Researcher: The target is the carboxypeptidase regulatory-like domain-containing protein from Gemmata.

Target sequence: MRIWLTMAAVCAALAAAGCGSKRPGEVPVYPVKGRVTFRGEPMPHAVVTFYPLGQPFAQALKCRANADPDGNYRLTTYELNDGAPEGEYGVILYVPPAPPEPHALEVPNPPDRLKGAYLDPAKSKLRYTVRPEPNTINIDLP

Starting minibinder: DPELEELQDIYKHLKKLKKKIKKPSIYAMAGNYFIILGLEKALKKIEKKGPEKNPEYKKLYEKIEKLIKEHEKKQREIARTPLQ

Co-folded model of the target and the binder:
Amino acid sequence: MRIWLTMAAVCAALAAAGCGSKRPGEVPVYPVKGRVTFRGEPMPHAVVTFYPLGQPFAQALKCRANADPDGNYRLTTYELNDGAPEGEYGVILYVPPAPPEPHALEVPNPPDRLKGAYLDPAKSKLRYTVRPEPNTINIDLP
Amino acid sequence: DPELEELQDIYKHLKKLKKKIKKPSIYAMAGNYFIILGLEKALKKIEKKGPEKNPEYKKLYEKIEKLIKEHEKKQREIARTPLQ
């Protein structure tokens, strides 16, 4: 009984070191998933960028995702799908058209399906809170 | 083998697109992601051929895997870079 409790206390201390803060300079992250829709329709392949408020956009740590064919996304900050630090965020969106077949793919920038409505961080009014827990954040555009 | 030639042409085309992603941006994040998707489509077609039994398909499979890993690394770099 006592040996098990001692080992449990040590394991709890190691668990408190956290998976989201494994490298110097990284802060804890919490899962963020959701769906991007426009007037109820999913926005496939949307490039989603969360940027923390209260800092210059250029220096801010961005948390980003590419939405899947159903408009679902999971944020990446340091490692794939790890989420974002807790805090207050603005969001910018870029929604490209569906890609062509691979042999016809080009990399000039296709026009945004939302016509730039959410591309400028100075103008975007999208605001969300990331809590220190798993988050579901749906981005429903009017 | 016309299917092998088609897959080799797709590989060469997508490989050339890497150099067209010059500057990190939200557009580069979409374009690089689409390159990864195209390479993954090609990889799945090769898997159906049983690349362990065919040296030409195995060689192409390994080239595509390497290129996918390069573009996955690039995706993380683009994601961390401030937007212009």
């Amino acid at each position: 009984m006592r040996i098990w409790l001692t080992m449990a206390a040590v394991c709890a201390a190691l668990a408190a070191a956290g998976c989201g803060s494994k490298r110097p300079g990284e802060v804890p992250v919490y899962p963020v998933k959701g769906r991007v829709t426009f007037r109820g329709e999913p926005m496939p392949h949307a490039v989603v960028t969360f940027y923390p408020l209260g800092q210059p956009f250029a220096q801010a740590l961005k948390c980003r995702a590419n939405a899947d064919p159903d408009g679902n996304y999971r944020l990446t900050t340091y490692e794939l799908n790890d989420g974002a630090p807790e805090g207050e965020y603005g969001v910018i969106l870029y929604v490209p058209p569906a890609p062509p077949e691979p042999h016809a793919l080009e990399v000039p920038n296709p026009p945004d399906r939302l016509k730039g409505a959410y591309l400028d961080p100075a103008k975007s009014k999208l605001r969300y809170t990331v809590r220190p827990e798993p988050n579901t954040i749906n981005i429903d555009l009017p | 083998d016309p299917e092998l030639e088609e897959l080799q042409d797709i590989y060469k085309h997508l490989k050339k697109l890497k150099k067209k992603i010059k500057k990190p941006s939200i557009y580069a994040m979409a374009g690089n992601y689409f390159i990864i998707l195209g390479l993954e489509k090609a990889l799945k077609k090769i898997e159906k051929k049983g690349p362990e039994k065919n040296p030409e398909y195995k060689k192409l499979y390994e080239k595509i895997e390497k290129l996918i890993k390069e573009h996955e690394k690039k995706q993380r770099e683009i994601a961390r870079t401030p937007l212009q």

Modeller: All structures and binding changes here are computed predictions, not measurements.

Researcher: Does Y27N make the binder–target association less stable?

Modeller: Yes, the predicted association is less stable. Y27, in binder helix 2, rests against target Y94 and N109. Asparagine probably cannot replace that broad aromatic surface, though its own placement is uncertain.

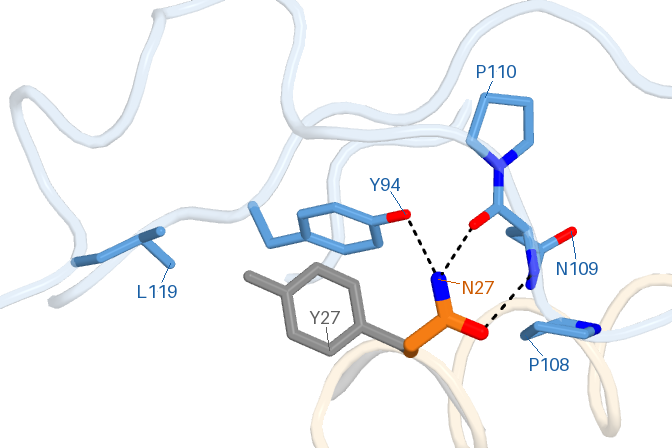
Y27N near target Y94 and N109, with the old side chain gray, the new one orange and target residues blue. Dashes in these pictures mark polar contacts in a single prediction; a bond that most other predictions lack is treated as absent in the text.

Researcher: How does L17F affect recognition of the target?

Modeller: Predicted recognition suffers. L17, in binder helix 1, sits against target L105 and V107. Phenylalanine is also hydrophobic but may be too bulky here; without a reliable pose, that remains a guess.

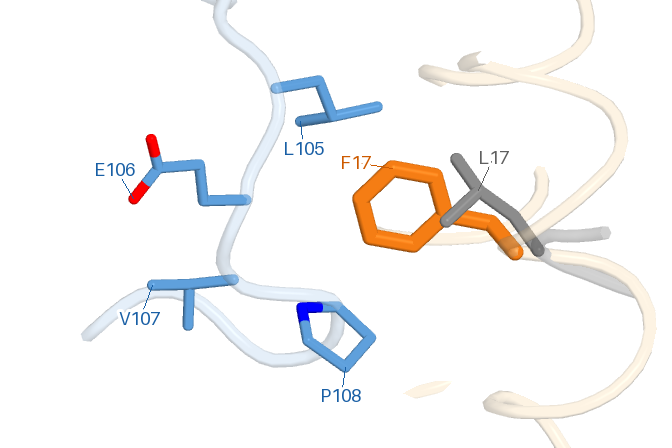
L17F beside target L105, E106 and V107.

Researcher: Is the Y33T candidate a better binder than the running best?

Modeller: No, it is predicted to be far poorer. Y33, in binder helix 2, lies against target N66. Threonine is shorter and less suited to helices, and either could matter, but the candidate cannot be placed with confidence.

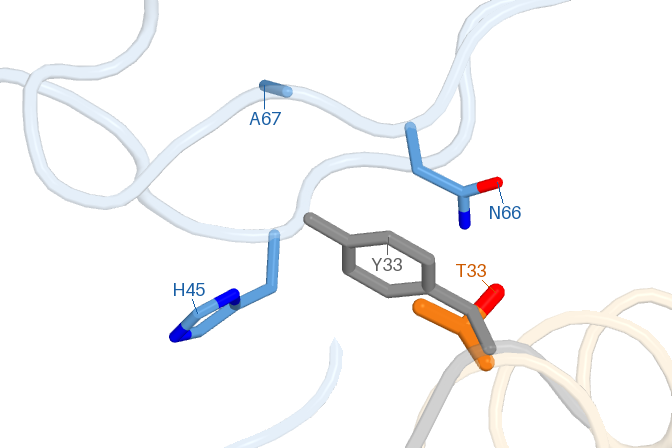
Y33T laid onto the earlier design's pose, near target H45, N66 and A67.

Researcher: How does A79L alter the interaction?

Modeller: The modelled interaction is diminished. The backbone of A79, in binder helix 3, hydrogen-bonds to target R64. Leucine touches R64 and T76 but loses that bond, apparently a poor exchange.

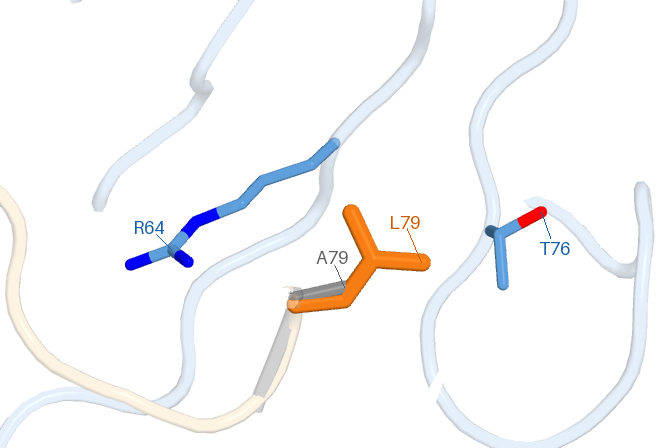
A79L with target R64 and T76.

Researcher: Does H13V destabilise the association?

Modeller: Yes, computed stability falls. H13, in binder helix 1, leans on target H103 and hydrogen-bonds to the backbone of H103 and L105. Valine's side chain cannot form such bonds, a plausible cause, although its pose is unresolved.

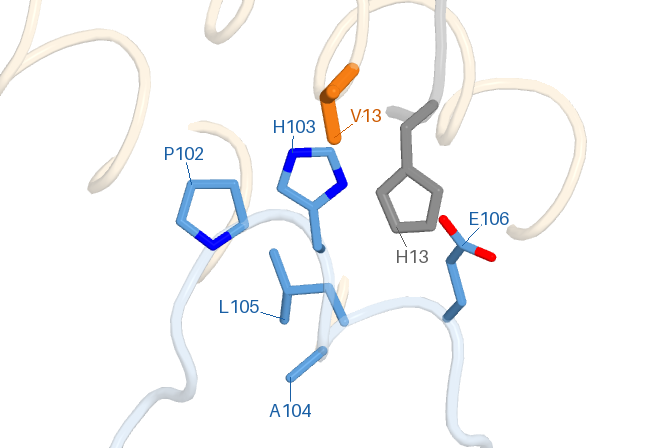
H13V beside the target stretch from P102 to E106.

Researcher: What does G31N do to recognition?

Modeller: Predicted recognition improves. G31, in binder helix 2, only grazes target V107. Asparagine settles against V107 and hydrogen-bonds to the backbone of P108. Giving this loop a polar partner seems to outweigh losing the contact between binder A30 and target Y94. G31N joins the running best.

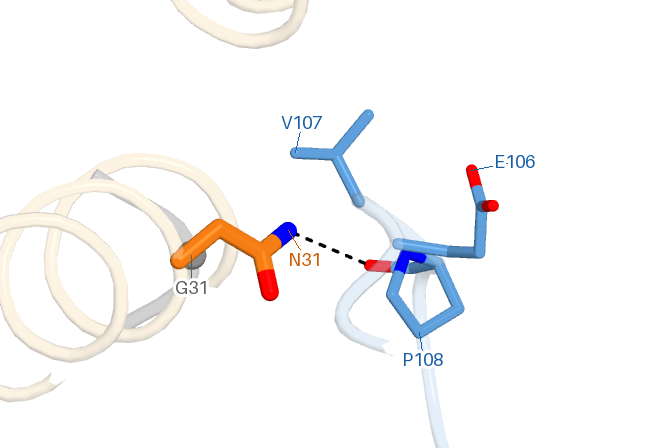
G31N with target E106, V107 and P108.

Researcher: Does adding L83D give a better binder?

Modeller: No, the two are predicted to be on par. In the binder's tail, L83 rests on target R64, whereas aspartate forms a salt bridge with it. Binder A30 regains target Y94, but binder I78 and A79 lose their backbone hydrogen bonds to R64. The changes may cancel, and L83 stays.

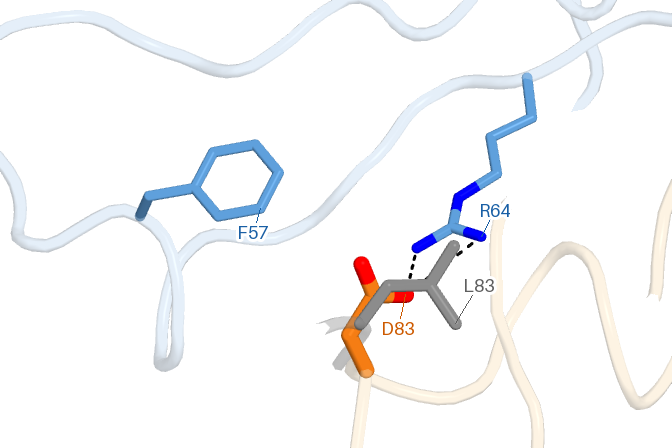
L83D near target F57 and R64.

Researcher: How does M29I change the interaction?

Modeller: It weakens in the prediction. M29, in binder helix 2, covers target V47, R64 and A65, and its backbone hydrogen-bonds to N66. Isoleucine keeps only V47 and R64, perhaps because it branches close to the backbone. Contacts shift elsewhere too, including loss of the salt bridge from binder K20 to target E106.

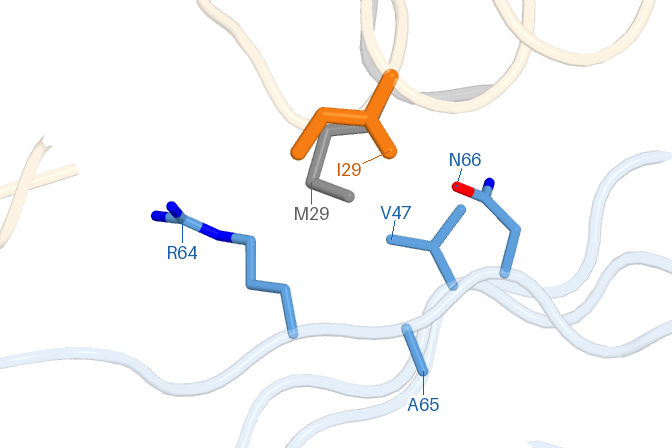
M29I among target V47, R64, A65 and N66.

Researcher: Is the association less stable with L17H?

Modeller: Yes, it is predicted to be far less stable. In the running best, binder L17 contacts target L105 and E106. A polar ring probably suits L105 poorly, though no dependable pose emerges to show this.

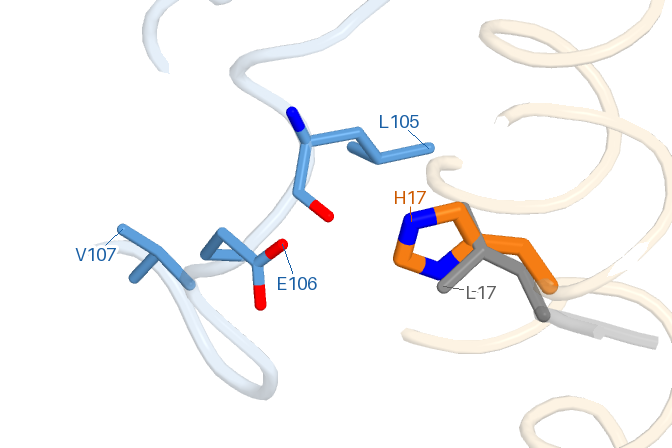
L17H beside target L105, E106 and V107.

Researcher: How do M29F and K41E together affect recognition?

Modeller: Modelled recognition improves, and both helix 2 edits enter the running best. Binder F29 keeps methionine's contacts and also presses against target N66. Binder E41 still touches target P102, but replaces the salt bridge to E101 with a close pairing of negative charges. The ring's fit may outweigh that repulsion, but neither edit is tested alone.

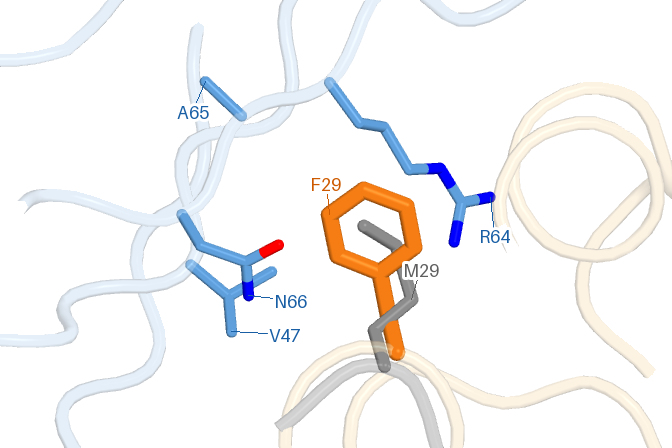
M29F among target V47, R64, A65 and N66.

Researcher: Does the candidate with L17A and R80Y bind better than the running best?

Modeller: No, it is expected to bind far more poorly. Binder A17 loses target E106 and scarcely reaches L105. In binder helix 3, Y80 keeps arginine's contact and hydrogen bond with target Y78, adds T77 and removes a like charge near R23. That looks favourable, so suspicion falls on L17A, though the effects cannot be separated.

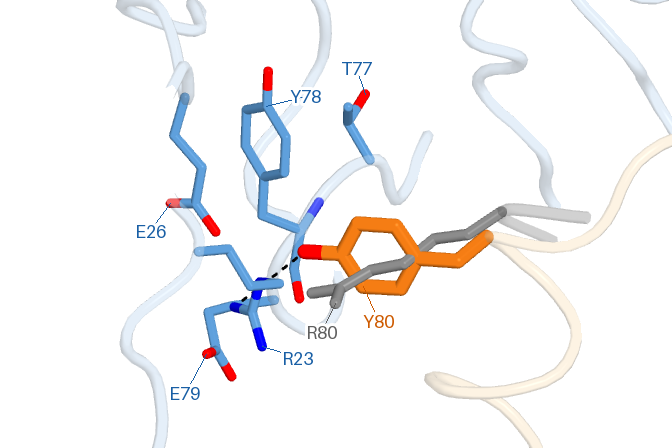
R80Y near target R23, T77 and Y78.

Researcher: What does S25P do to the interaction?

Modeller: The computed interaction is diminished. S25, early in binder helix 2, has no lasting target contact, and proline merely brushes target R64. Binder L17 and K20 lose target E106, and binder I21 loses target V107, suggesting that the rigid proline shifts the neighbouring segment.

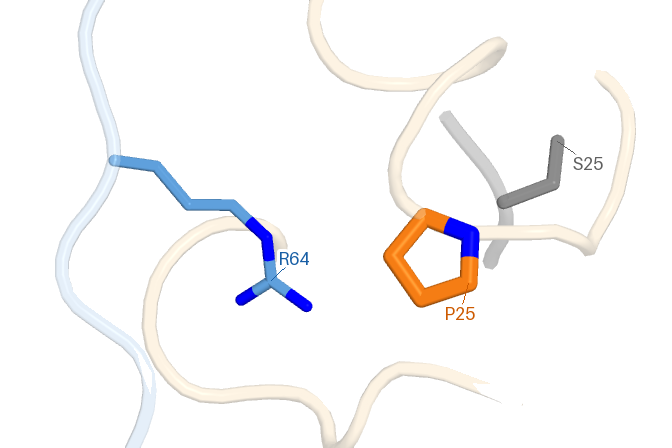
S25P beside target R64.

Researcher: Does A30K make the association less stable?

Modeller: No, the predicted association becomes more stable. A30, in binder helix 2, only skims the target. Lysine lies along target V47, Y94, P96 and P110 and hydrogen-bonds to the backbone of P108. Its long hydrocarbon stem and polar tip seem to suit this patch, even though binder K20 and I21 lose contacts. A30K is carried forward.

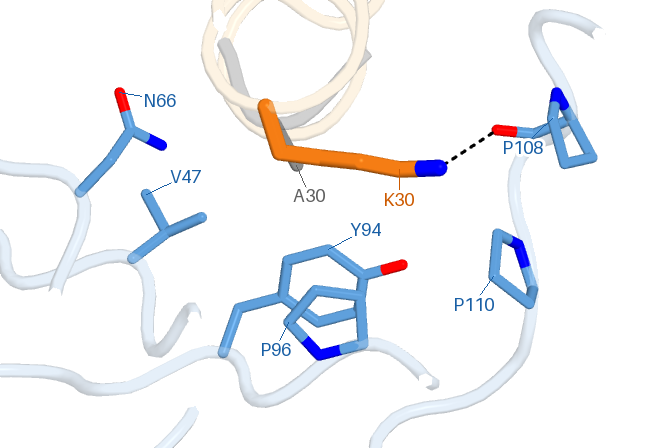
A30K among target V47, Y94, P96, P108 and P110.

Researcher: How does recognition respond to K20T?

Modeller: It suffers greatly in the prediction. K20, in binder helix 1, now only grazes target E106 and V107. Threonine sits more firmly on V107, but binder L14, L17 and S25 lose their links to target P102, E106 and R64, respectively. The local contacts alone do not explain so large a drop.

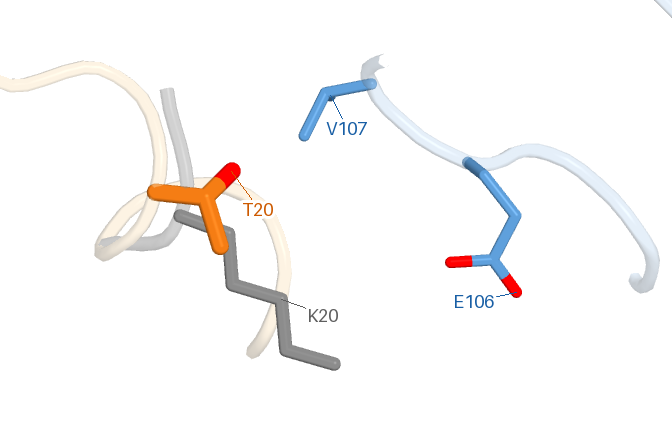
K20T with target E106 and V107.

Researcher: Is the L17M candidate a better binder than the running best?

Modeller: No, its predicted binding is far poorer. Binder L17 now spans target L105, E106 and V107, and methionine loses L105. Given the other replacements here, leucine's particular shape seems to matter beyond its hydrophobicity.

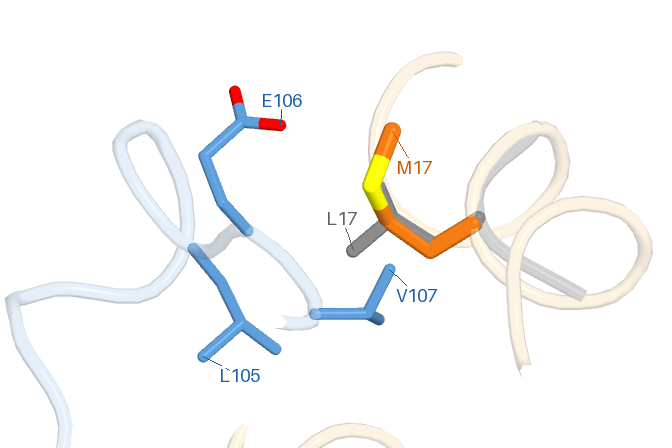
L17M beside target L105, E106 and V107.

Researcher: How do E6I and H13Y alter the interaction?

Modeller: The modelled interaction is greatly diminished. In binder helix 1, E6 has no steady target contact, while H13 bonds to the backbone of target H103 and L105. Tyrosine may not reproduce that geometry, but with paired edits and no trustworthy pose, the cause is uncertain.

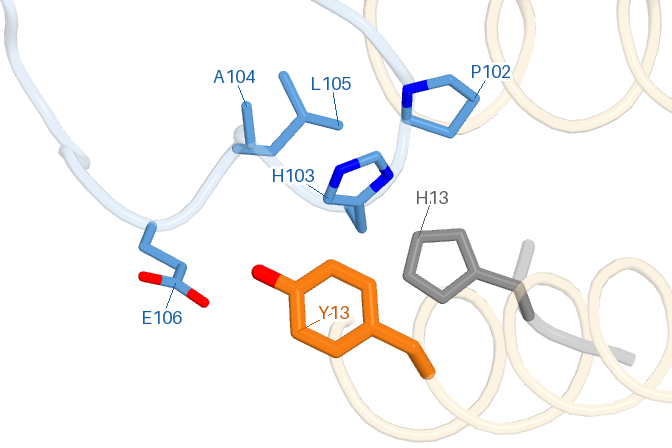
H13Y near target H103, A104 and L105.

Researcher: Do Y27S and R76L destabilise the association?

Modeller: Yes, predicted stability drops. Binder S27 keeps target N109 and gains hydrogen bonds to it and the P108 backbone, but loses Y94. In binder helix 3, L76 still touches target E79 and L80 but lacks arginine's salt bridge to E79. Either loss could be responsible.

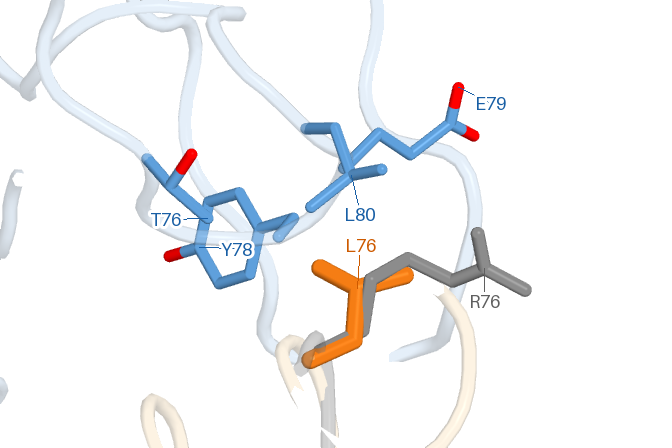
R76L near target E79 and L80.

Researcher: Which design is best overall?

Modeller: The one carrying M29F, A30K, G31N and K41E. It is predicted to bind far better than the start, and its interface is modelled with confidence.

Final sequence: DPELEELQDIYKHLKKLKKKIKKPSIYAFKNNYFIILGLEEALKKIEKKGPEKNPEYKKLYEKIEKLIKEHEKKQREIARTPLQ

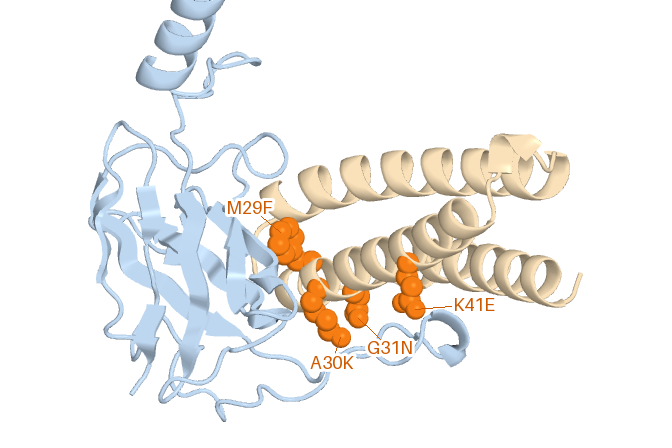
The final complex, with the target pale blue, the binder pale orange and side chains that differ from the start as orange spheres.

Researcher: What does this target want from a binder?

Modeller: The predictions favour a helix 2 that combines close packing with hydrogen bonds to the target's backbone. Binder K30 reaches across the patch around target Y94 and P96, and both it and the smaller, polar N31 bond to target P108. Aromatic rings surround them: binder Y27 on target Y94, F29 and Y33 on target N66, and the untested F34 on target H45, P99 and L105. The support for binder F29 comes only jointly with E41.

In helix 1, they favour histidine at 13 for bonding to the target's backbone, leucine at 17 against target L105, and lysine over threonine at 20. At the binder's other end, they favour a small A79 with its backbone bonded to target R64.

They argue against shrinking binder Y27 or Y33, replacing H13 or L17, placing proline at 25 or isoleucine at 29, and trading backbone hydrogen bonds to target R64 for new side-chain contacts.